User: The target is a ribbon-helix-helix domain-containing protein from an unclassified Pelagibacterium: MPTSEIADLLDGAAIDALAEPEFRVLSLKGERKGIRLEAIFWQALDQIAANLGVPRNTLVLWIISAAGHDRSNATSVLRSVIVAYLLDEFEHKKPRRRPLSAPVPAMTDPR

The starting binder is this nanobody, numbered sequentially along the chain: QVQLQESGGGLVQAGGSLRLSCAASGSTFIGLPMGWYRQAPGKEREQVAGIYVDGDTSYADSVKGRFTISRDNDTVYLQMNSLKPEDTAVYYCAAIVLETGGGYILRRYWGQGTQVTVSS

Backbone model:
């Protein structure tokens, strides 16, 4: 039943667990940084780090550093990067629309 | 956009050494996480070594003590010592970039690969 699969995804207990804030202290080269993110974002960061072959804590602290100087917005930056990554990955998995471009011989090549 | 060019592959006898190089070009590269991967015929691509913005490194268990990753500016190296036939693979350089030109987009860029063949 399609609605039961959607209901499972929207199970209140599962949503509560994923939305639970988790505070973690990350250390790199003796610097410590406390970061509070919902569990779903920590899970996403674990997966992104695994996909990219980078240790999760290194990835997180690098993102914060690379994005700018305002450390008071670290969680906003992290959530933005996570969502942007997932949207970009989703876009790359879609079948590509062929551009309305050159005549048939140009359209037969893969892009 | 980042372009990566590997070099230094080739044929070597078991027990020998090779040094791979990966030159990165394009946008800003300062402090990028970079790594070396390999893929043997019929096998999945696996990470061999990584080097990160803080200078920390990581290695697959199968190469610890034999391989050393290092960085000099925009060039990353993989020194491979005590090579074994099972190290035979295409070796790929990869870099992780946070693109900021319209959002913060993480992308991994790959080189074209360089063949390493270790004969017994």
């Amino acid at each position: 039943m399609p609605t039961s699969e959607i209901a499972d995804l929207l199970d209140g207990a599962a949503i509560d667990a994923l939305a639970e804030p988790e505070f973690r202290v990350l250390s790199l080269k003796g610097e410590r940084k406390g970061i509070r993110l919902e569990a779903i974002f920590w899970q996403a960061l674990d997966q992104i780090a695994a996909n990219l072959g980078v240790p999760r804590n290194t990835l997180v602290l690098w993102i914060i550093s690379a994005a700018g100087h305002d450390r008071s917005n670290a969680t906003s930056v992290l959530r933005s990067v996570i969502v942007a990554y997932l949207l970009d990955e989703f876009e790359h998995k879609k079948p590509r629309r062929r551009p309305l471009s050159a005549p048939v011989p140009a359209m037969t090549d893969p892009r | 956009q980042v372009q990566l060019q590997e070099s230094g592959g080739g044929l070597v006898q078991a027990g020998g050494s090779l040094r791979l190089s990966c030159a990165a070009s394009g946008s800003t590269f300062i402090g990028l996480p970079m790594g070396w991967y390999r893929q043997a015929p019929g096998k999945e691509r696996e990470q061999v070594a990584g080097i990160y913005v803080d200078g920390d490194t990581s290695y697959a268990d199968s190469v610890k003590g034999r391989f050393t990753i290092s960085r000099d500016n925009d060039t990353v190296y993989l020194q491979m010592n005590s090579l074994k036939p099972e190290d035979t693979a295409v070796y790929y350089c990869a870099a992780i970039v946070l693109e900021t030109g319209g959002g913060y987009i993480l992308r991994r860029y790959w080189g074209q690969g360089t063949q390493v063949t270790v004969s017994s």

Expert: All structures and binding effects here are predictions from modelled interfaces, not measurements.

User: The first round is p.Ile96Tyr + p.Leu106His + p.Arg108Lys, in the binder's CDR3. Ile96 touches target Leu52 and Trp62, Leu106 meets target Trp62, Ile63, Val81 and Tyr85, and Arg108 hydrogen-bonds to the target's Asn51 backbone. Would predicted binding be unaffected?

Expert: No, it would drop sharply, and no reliable complex emerges. Bulky tyrosine and polar histidine may suit this hydrophobic surface poorly, though the mutations cannot be separated. The starting sequence remains the working design.

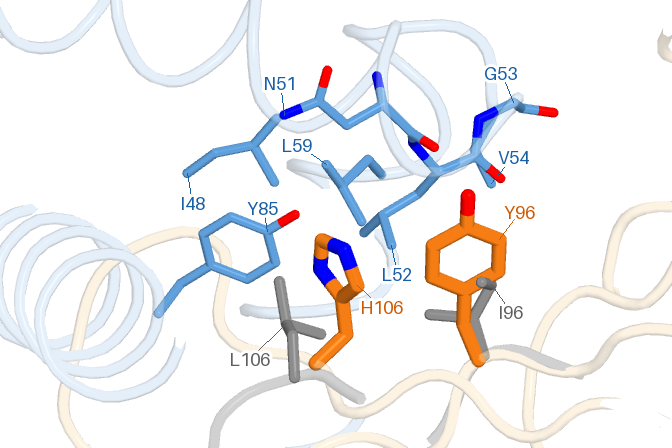
Mutations p.Leu106His + p.Ile96Tyr are overlaid on the earlier pose, with old side chains gray, new ones orange, and target residues, including Leu52 and Tyr85, blue. Dashes in these pictures mark polar contacts in a single prediction; some don't hold up in repeat predictions, and the text doesn't count them.

User: Binder Leu98, in CDR3, rests against target Trp62, Ala66 and Val81. Does p.Leu98Phe weaken or strengthen the modelled association?

Expert: It weakens it greatly in the model, leaving the binder's placement uncertain. The site probably cannot accommodate a rigid aromatic ring.

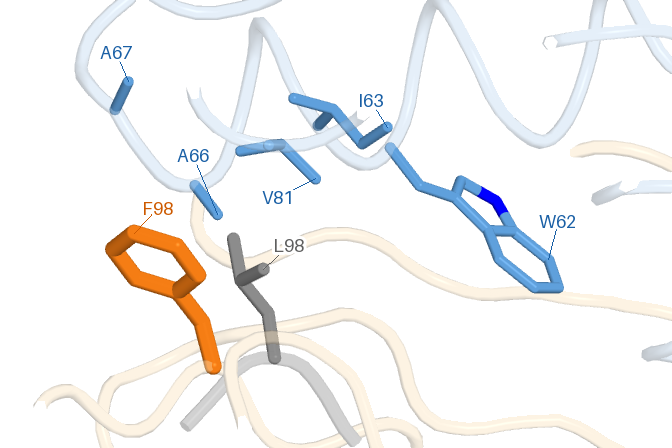
Mutation p.Leu98Phe is shown beside target Trp62, Ala66 and Val81.

User: Is p.Asp54Glu + p.Leu98Met + p.Arg108Leu expected to enhance or reduce affinity? Besides binder Leu98 and Arg108, it changes CDR2's Asp54, which touches target Leu28 and Lys29.

Expert: It is expected to reduce it, with no dependable new contacts. Leucine cannot make arginine's side-chain hydrogen bond, which may contribute.

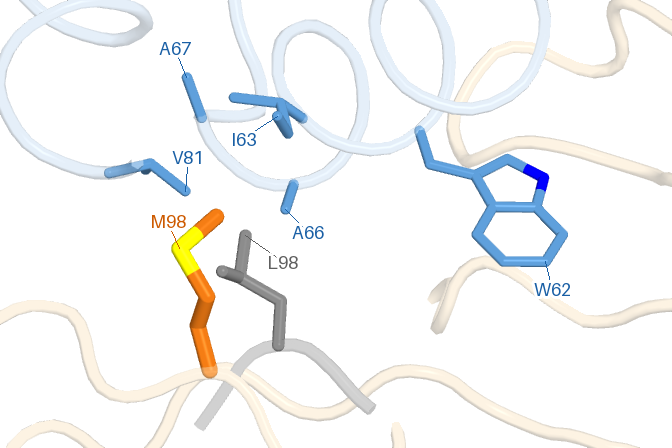
Mutation p.Leu98Met is shown near target Trp62, Ile63 and Val81.

User: Binder Asp56 in CDR2 grazes target Leu28, and Ile105 in CDR3 grazes target Ala84. Would p.Asp56Glu + p.Ile105Leu + p.Leu106Val leave predicted binding unchanged?

Expert: No, it would fall steeply, with no clear docking arrangement. These mutations look conservative, but valine may be too short to fill Leu106's hydrophobic site.

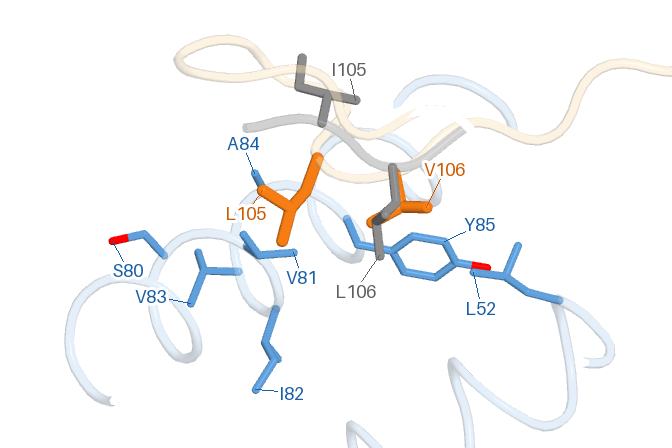
Mutations p.Leu106Val + p.Ile105Leu are overlaid on the earlier pose near target Val81, Ala84 and Tyr85.

User: Does p.Ile105Pro, at that same light contact with target Ala84, weaken or strengthen the predicted association?

Expert: It is predicted to weaken it severely, and the interface is unresolved. Proline restricts the backbone and removes an amide hydrogen, possibly distorting CDR3.

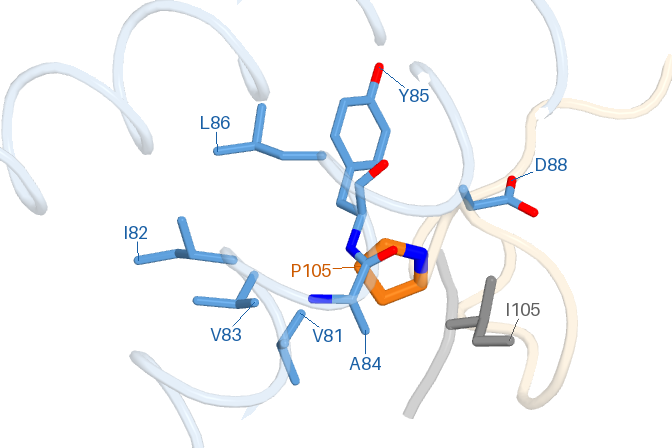
Mutation p.Ile105Pro is overlaid on the earlier pose near target Ala84 and Asp88.

User: Is p.Ile96Val, against target Leu52 and Trp62, expected to enhance or reduce affinity?

Expert: It is expected to enhance it, and this becomes the working design. Valine keeps both contacts, although binder Tyr37 loses its hydrogen bond to the target's Leu52 backbone and binder Leu98 leaves target Ala66. A smaller hydrophobic residue may fit more comfortably, but the contacts do not explain the gain.

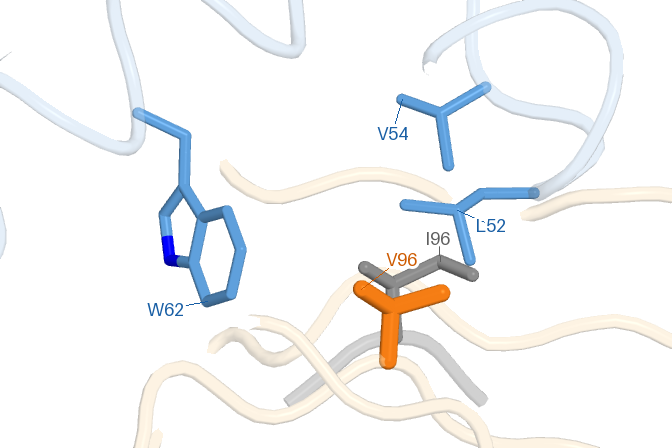
Mutation p.Ile96Val is shown with target Leu52, Val54 and Trp62.

User: Next is p.Leu32Val + p.Tyr52Arg + p.Arg107Tyr. CDR1's Leu32 skims target Trp62, CDR2's Tyr52 bonds to the target's Gly53 backbone and lies on its Val54, Pro55 and Thr58, and CDR3's Arg107 forms a salt bridge with target Asp88. Would predicted binding hold steady?

Expert: No, it would drop heavily, without a credible binding geometry. Removing both the aromatic packing at 52 and the salt bridge is a plausible cause.

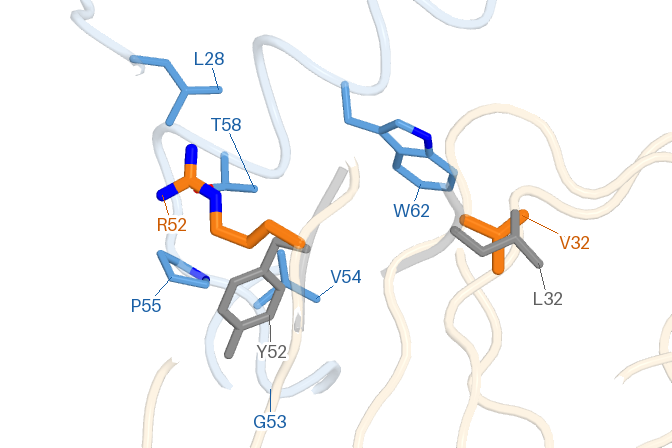
Mutations p.Tyr52Arg + p.Leu32Val are overlaid on the earlier pose near target Pro55, Thr58 and Trp62.

User: Binder Ile105 now leans on target Asp88. Does p.Ile105Leu alone weaken or strengthen the modelled association?

Expert: It weakens it in the model. Leucine touches target Ala84 and Asp88, but binder Leu106 loses target Ile63. The altered branching may shift that neighbour.

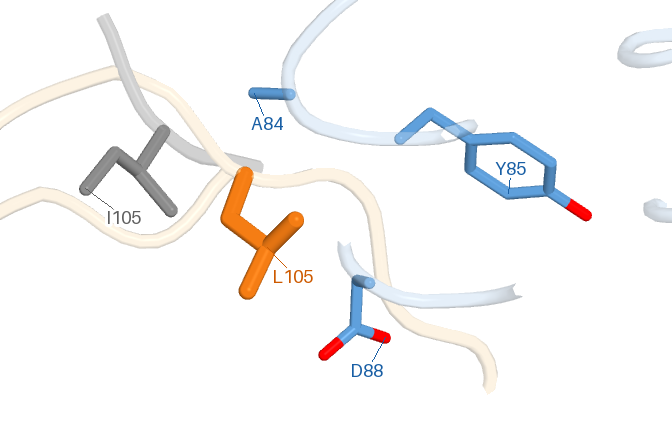
Mutation p.Ile105Leu is shown beside target Ala84, Tyr85 and Asp88.

User: CDR1's Gly31 only brushes target Trp62. Is p.Gly31Thr expected to raise or lower affinity?

Expert: It is expected to lower it greatly, and the binder finds no convincing position. So slight a contact does not explain this, though the loop may need glycine's flexibility in this sequence context.

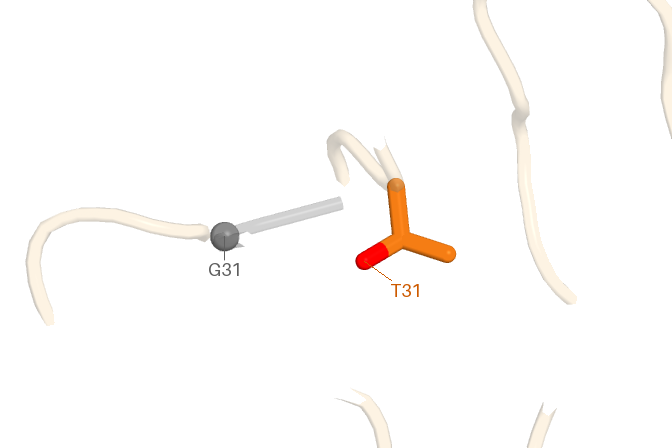
Mutation p.Gly31Thr is overlaid on the earlier pose, with no target residue close enough to draw.

User: Would p.Val96Asp + p.Leu106Thr + p.Arg107Asn leave predicted binding unaffected? Binder Val96 and Leu106 both touch target Leu52 and Trp62, while Arg107 pairs with target Asp88.

Expert: No, it would plunge, and no trustworthy interface forms. Burying charged or polar groups against hydrophobic residues is probably costly, and asparagine cannot keep the salt bridge.

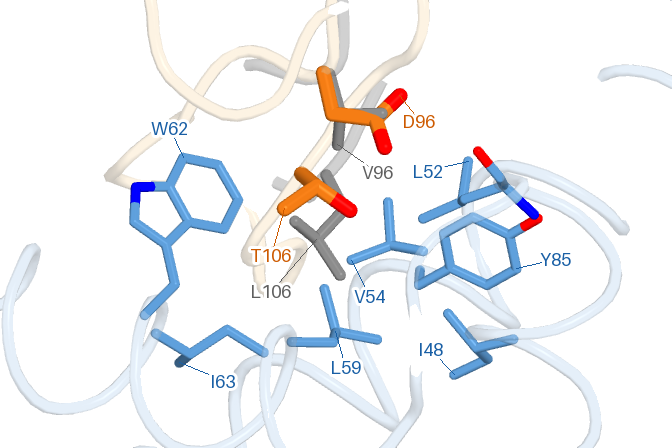
Mutations p.Leu106Thr + p.Val96Asp are overlaid on the earlier pose near target Leu52, Trp62 and Tyr85.

User: Does p.Tyr52Phe + p.Leu98Arg + p.Leu106Val weaken or strengthen the predicted association? Binder Tyr52 bonds to target Gly53, and both leucines meet target Trp62, Ile63 and Val81.

Expert: It is predicted to weaken it drastically, with no settled pose. Arginine's charge in a hydrophobic site is one suspect, alongside the missing hydroxyl and the shorter residue at 106.

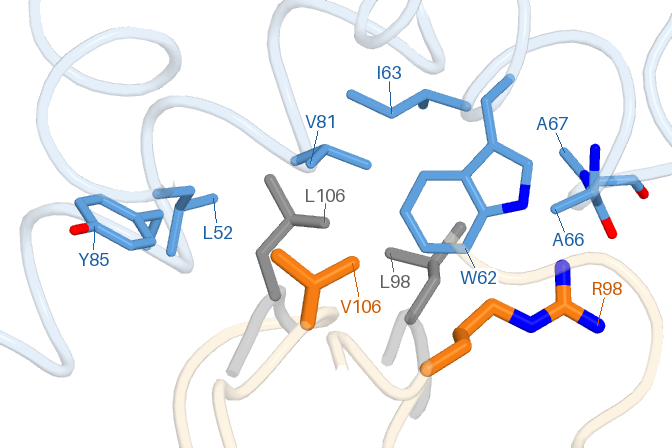
Mutations p.Leu106Val + p.Leu98Arg are overlaid on the earlier pose near target Trp62, Ile63 and Val81.

User: Is p.Arg107Tyr alone, replacing the partner of target Asp88, expected to enhance or reduce affinity?

Expert: It is expected to reduce it sharply, and the new contacts are uncertain. Tyrosine is uncharged, which suggests the salt bridge matters.

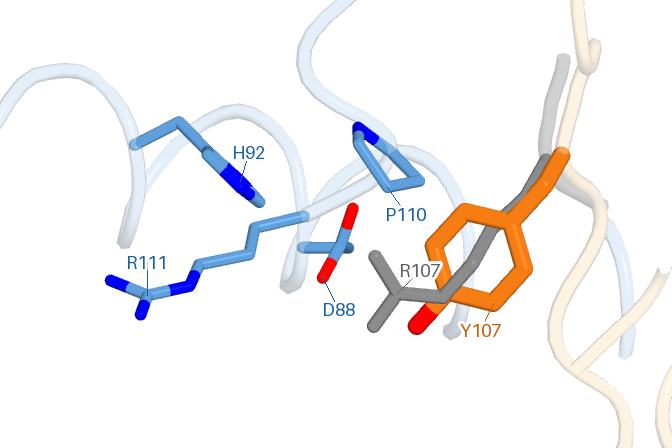
Mutation p.Arg107Tyr is shown near target Asp88 and His92.

User: CDR2's Val53 sits against target Trp62. Would p.Val53Ser leave predicted binding unaffected?

Expert: Yes, essentially. Serine still touches that tryptophan, and binder Tyr37 regains its bond to target Leu52. Position 53 apparently need not be hydrophobic, but the working design keeps valine.

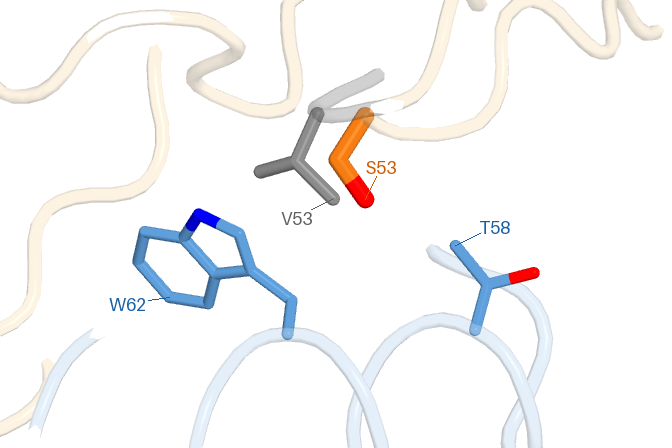
Mutation p.Val53Ser is shown with target Thr58 and Trp62.

User: Does p.Leu32Asn, where leucine hardly reaches target Trp62, weaken or strengthen the modelled association?

Expert: It strengthens it in the model and joins the working design. Asn32 settles against target Trp62 as binder Val53 loses its packing there. Binder Tyr37 bonds to the target's Leu52 backbone, Asp56 gains a salt bridge with target Lys29, and Leu98 recovers target Ala66. The benefit may come from this wider adjustment.

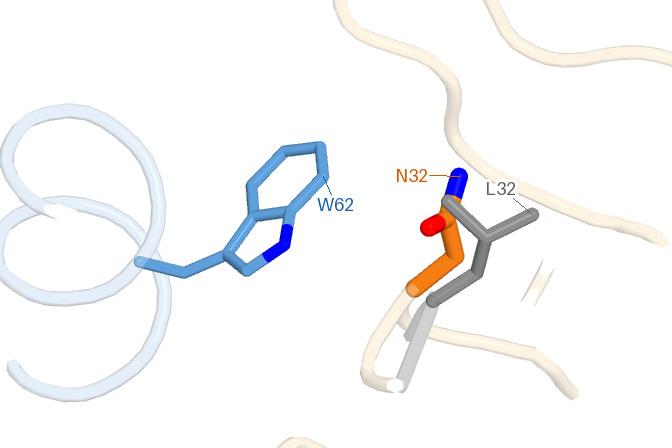
Mutation p.Leu32Asn is shown beside target Trp62.

User: Binder Tyr52 bonds to target Gly53 and covers target Val54, Pro55 and Thr58. Is p.Tyr52Trp expected to enhance or reduce affinity?

Expert: Neither is expected, so tyrosine stays. Tryptophan keeps the packing without the hydrogen bond, suggesting that the aromatic surface matters more than the hydroxyl.

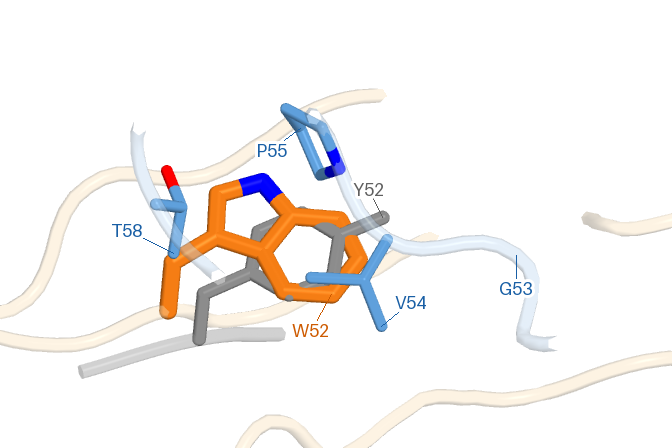
Mutation p.Tyr52Trp is shown with target Gly53, Val54, Pro55 and Thr58.

User: CDR1's Pro33 touches target Val54 and Trp62. Would p.Pro33Ser leave predicted binding unchanged?

Expert: Yes, roughly, and proline stays. Serine keeps only target Trp62. Binder Val53, Val96 and Arg108 gain contacts with target Trp62, Val54 and Asn51 respectively, while binder Asn32 and Leu98 lose packing. These shifts may cancel out.

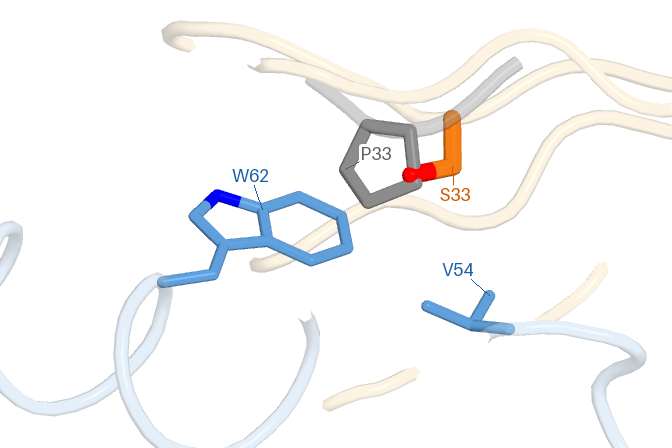
Mutation p.Pro33Ser is shown beside target Val54 and Trp62.

User: Does p.Gly31Thr + p.Val53Ser + p.Ser58Arg weaken or strengthen the predicted association? Binder Gly31 and Val53 graze target Trp62, and CDR2's Ser58 has no consistent contact.

Expert: It is predicted to strengthen it, and all three enter the working design. Thr31's backbone hydrogen-bonds to target Trp62, Ser53 remains peripheral, and Arg58 lies against target Pro55. Binder Asp54 gains target Leu28, while Asp56 loses its salt bridge. No single mutation can take the credit. Earlier, p.Gly31Thr alone was strongly unfavorable and p.Val53Ser neutral, so context, perhaps Asn32 or Arg58, seems to matter.

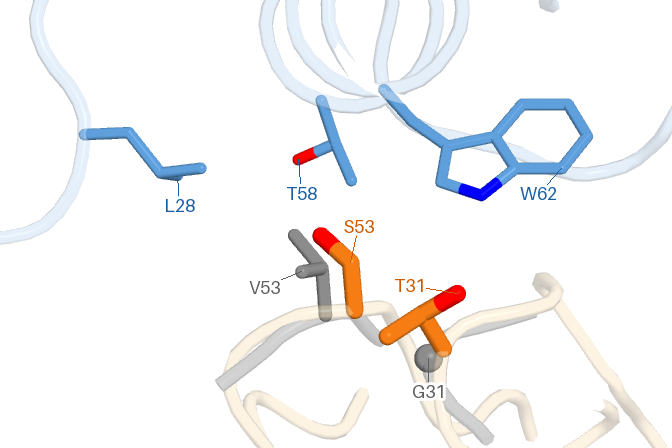
Mutations p.Val53Ser + p.Gly31Thr are shown near target Leu28, Thr58 and Trp62.

User: Which design is best overall, and what does this target want?

Expert: The best carries p.Gly31Thr + p.Leu32Asn + p.Val53Ser + p.Ser58Arg + p.Ile96Val, has a confidently modelled interface, and is predicted to be far better than the start: QVQLQESGGGLVQAGGSLRLSCAASGSTFITNPMGWYRQAPGKEREQVAGIYSDGDTRYADSVKGRFTISRDNDTVYLQMNSLKPEDTAVYYCAAVVLETGGGYILRRYWGQGTQVTVSS

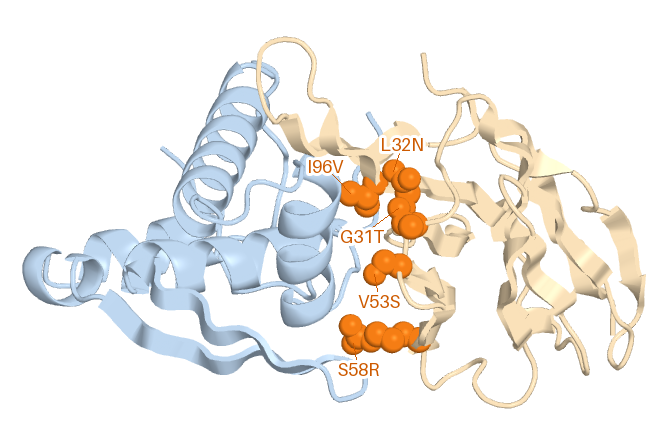
The final complex is shown with the target pale blue, the binder pale orange, and side chains changed from the start as orange spheres.

The predictions favor aliphatic residues at binder positions 96, 98 and 106, covering the target's hydrophobic helical surface around Leu52, Trp62, Val81 and Tyr85. Valine suits 96 and leucine the other two, although 106 is never changed alone. They also favor a positive charge at 107 opposite target Asp88, isoleucine at 105, and an aromatic ring at 52 over target Pro55. Binder Tyr37, Gln47, Tyr104 and Arg108 add hydrogen bonds to the target's backbone.

Binder positions 32, 33 and 53 accept polar residues, while threonine at 31 is favored only in combination. The predictions argue against phenylalanine at 98, proline at 105, losing the salt bridge at 107 and, judging from combined mutations, putting charged or polar groups in the hydrophobic center.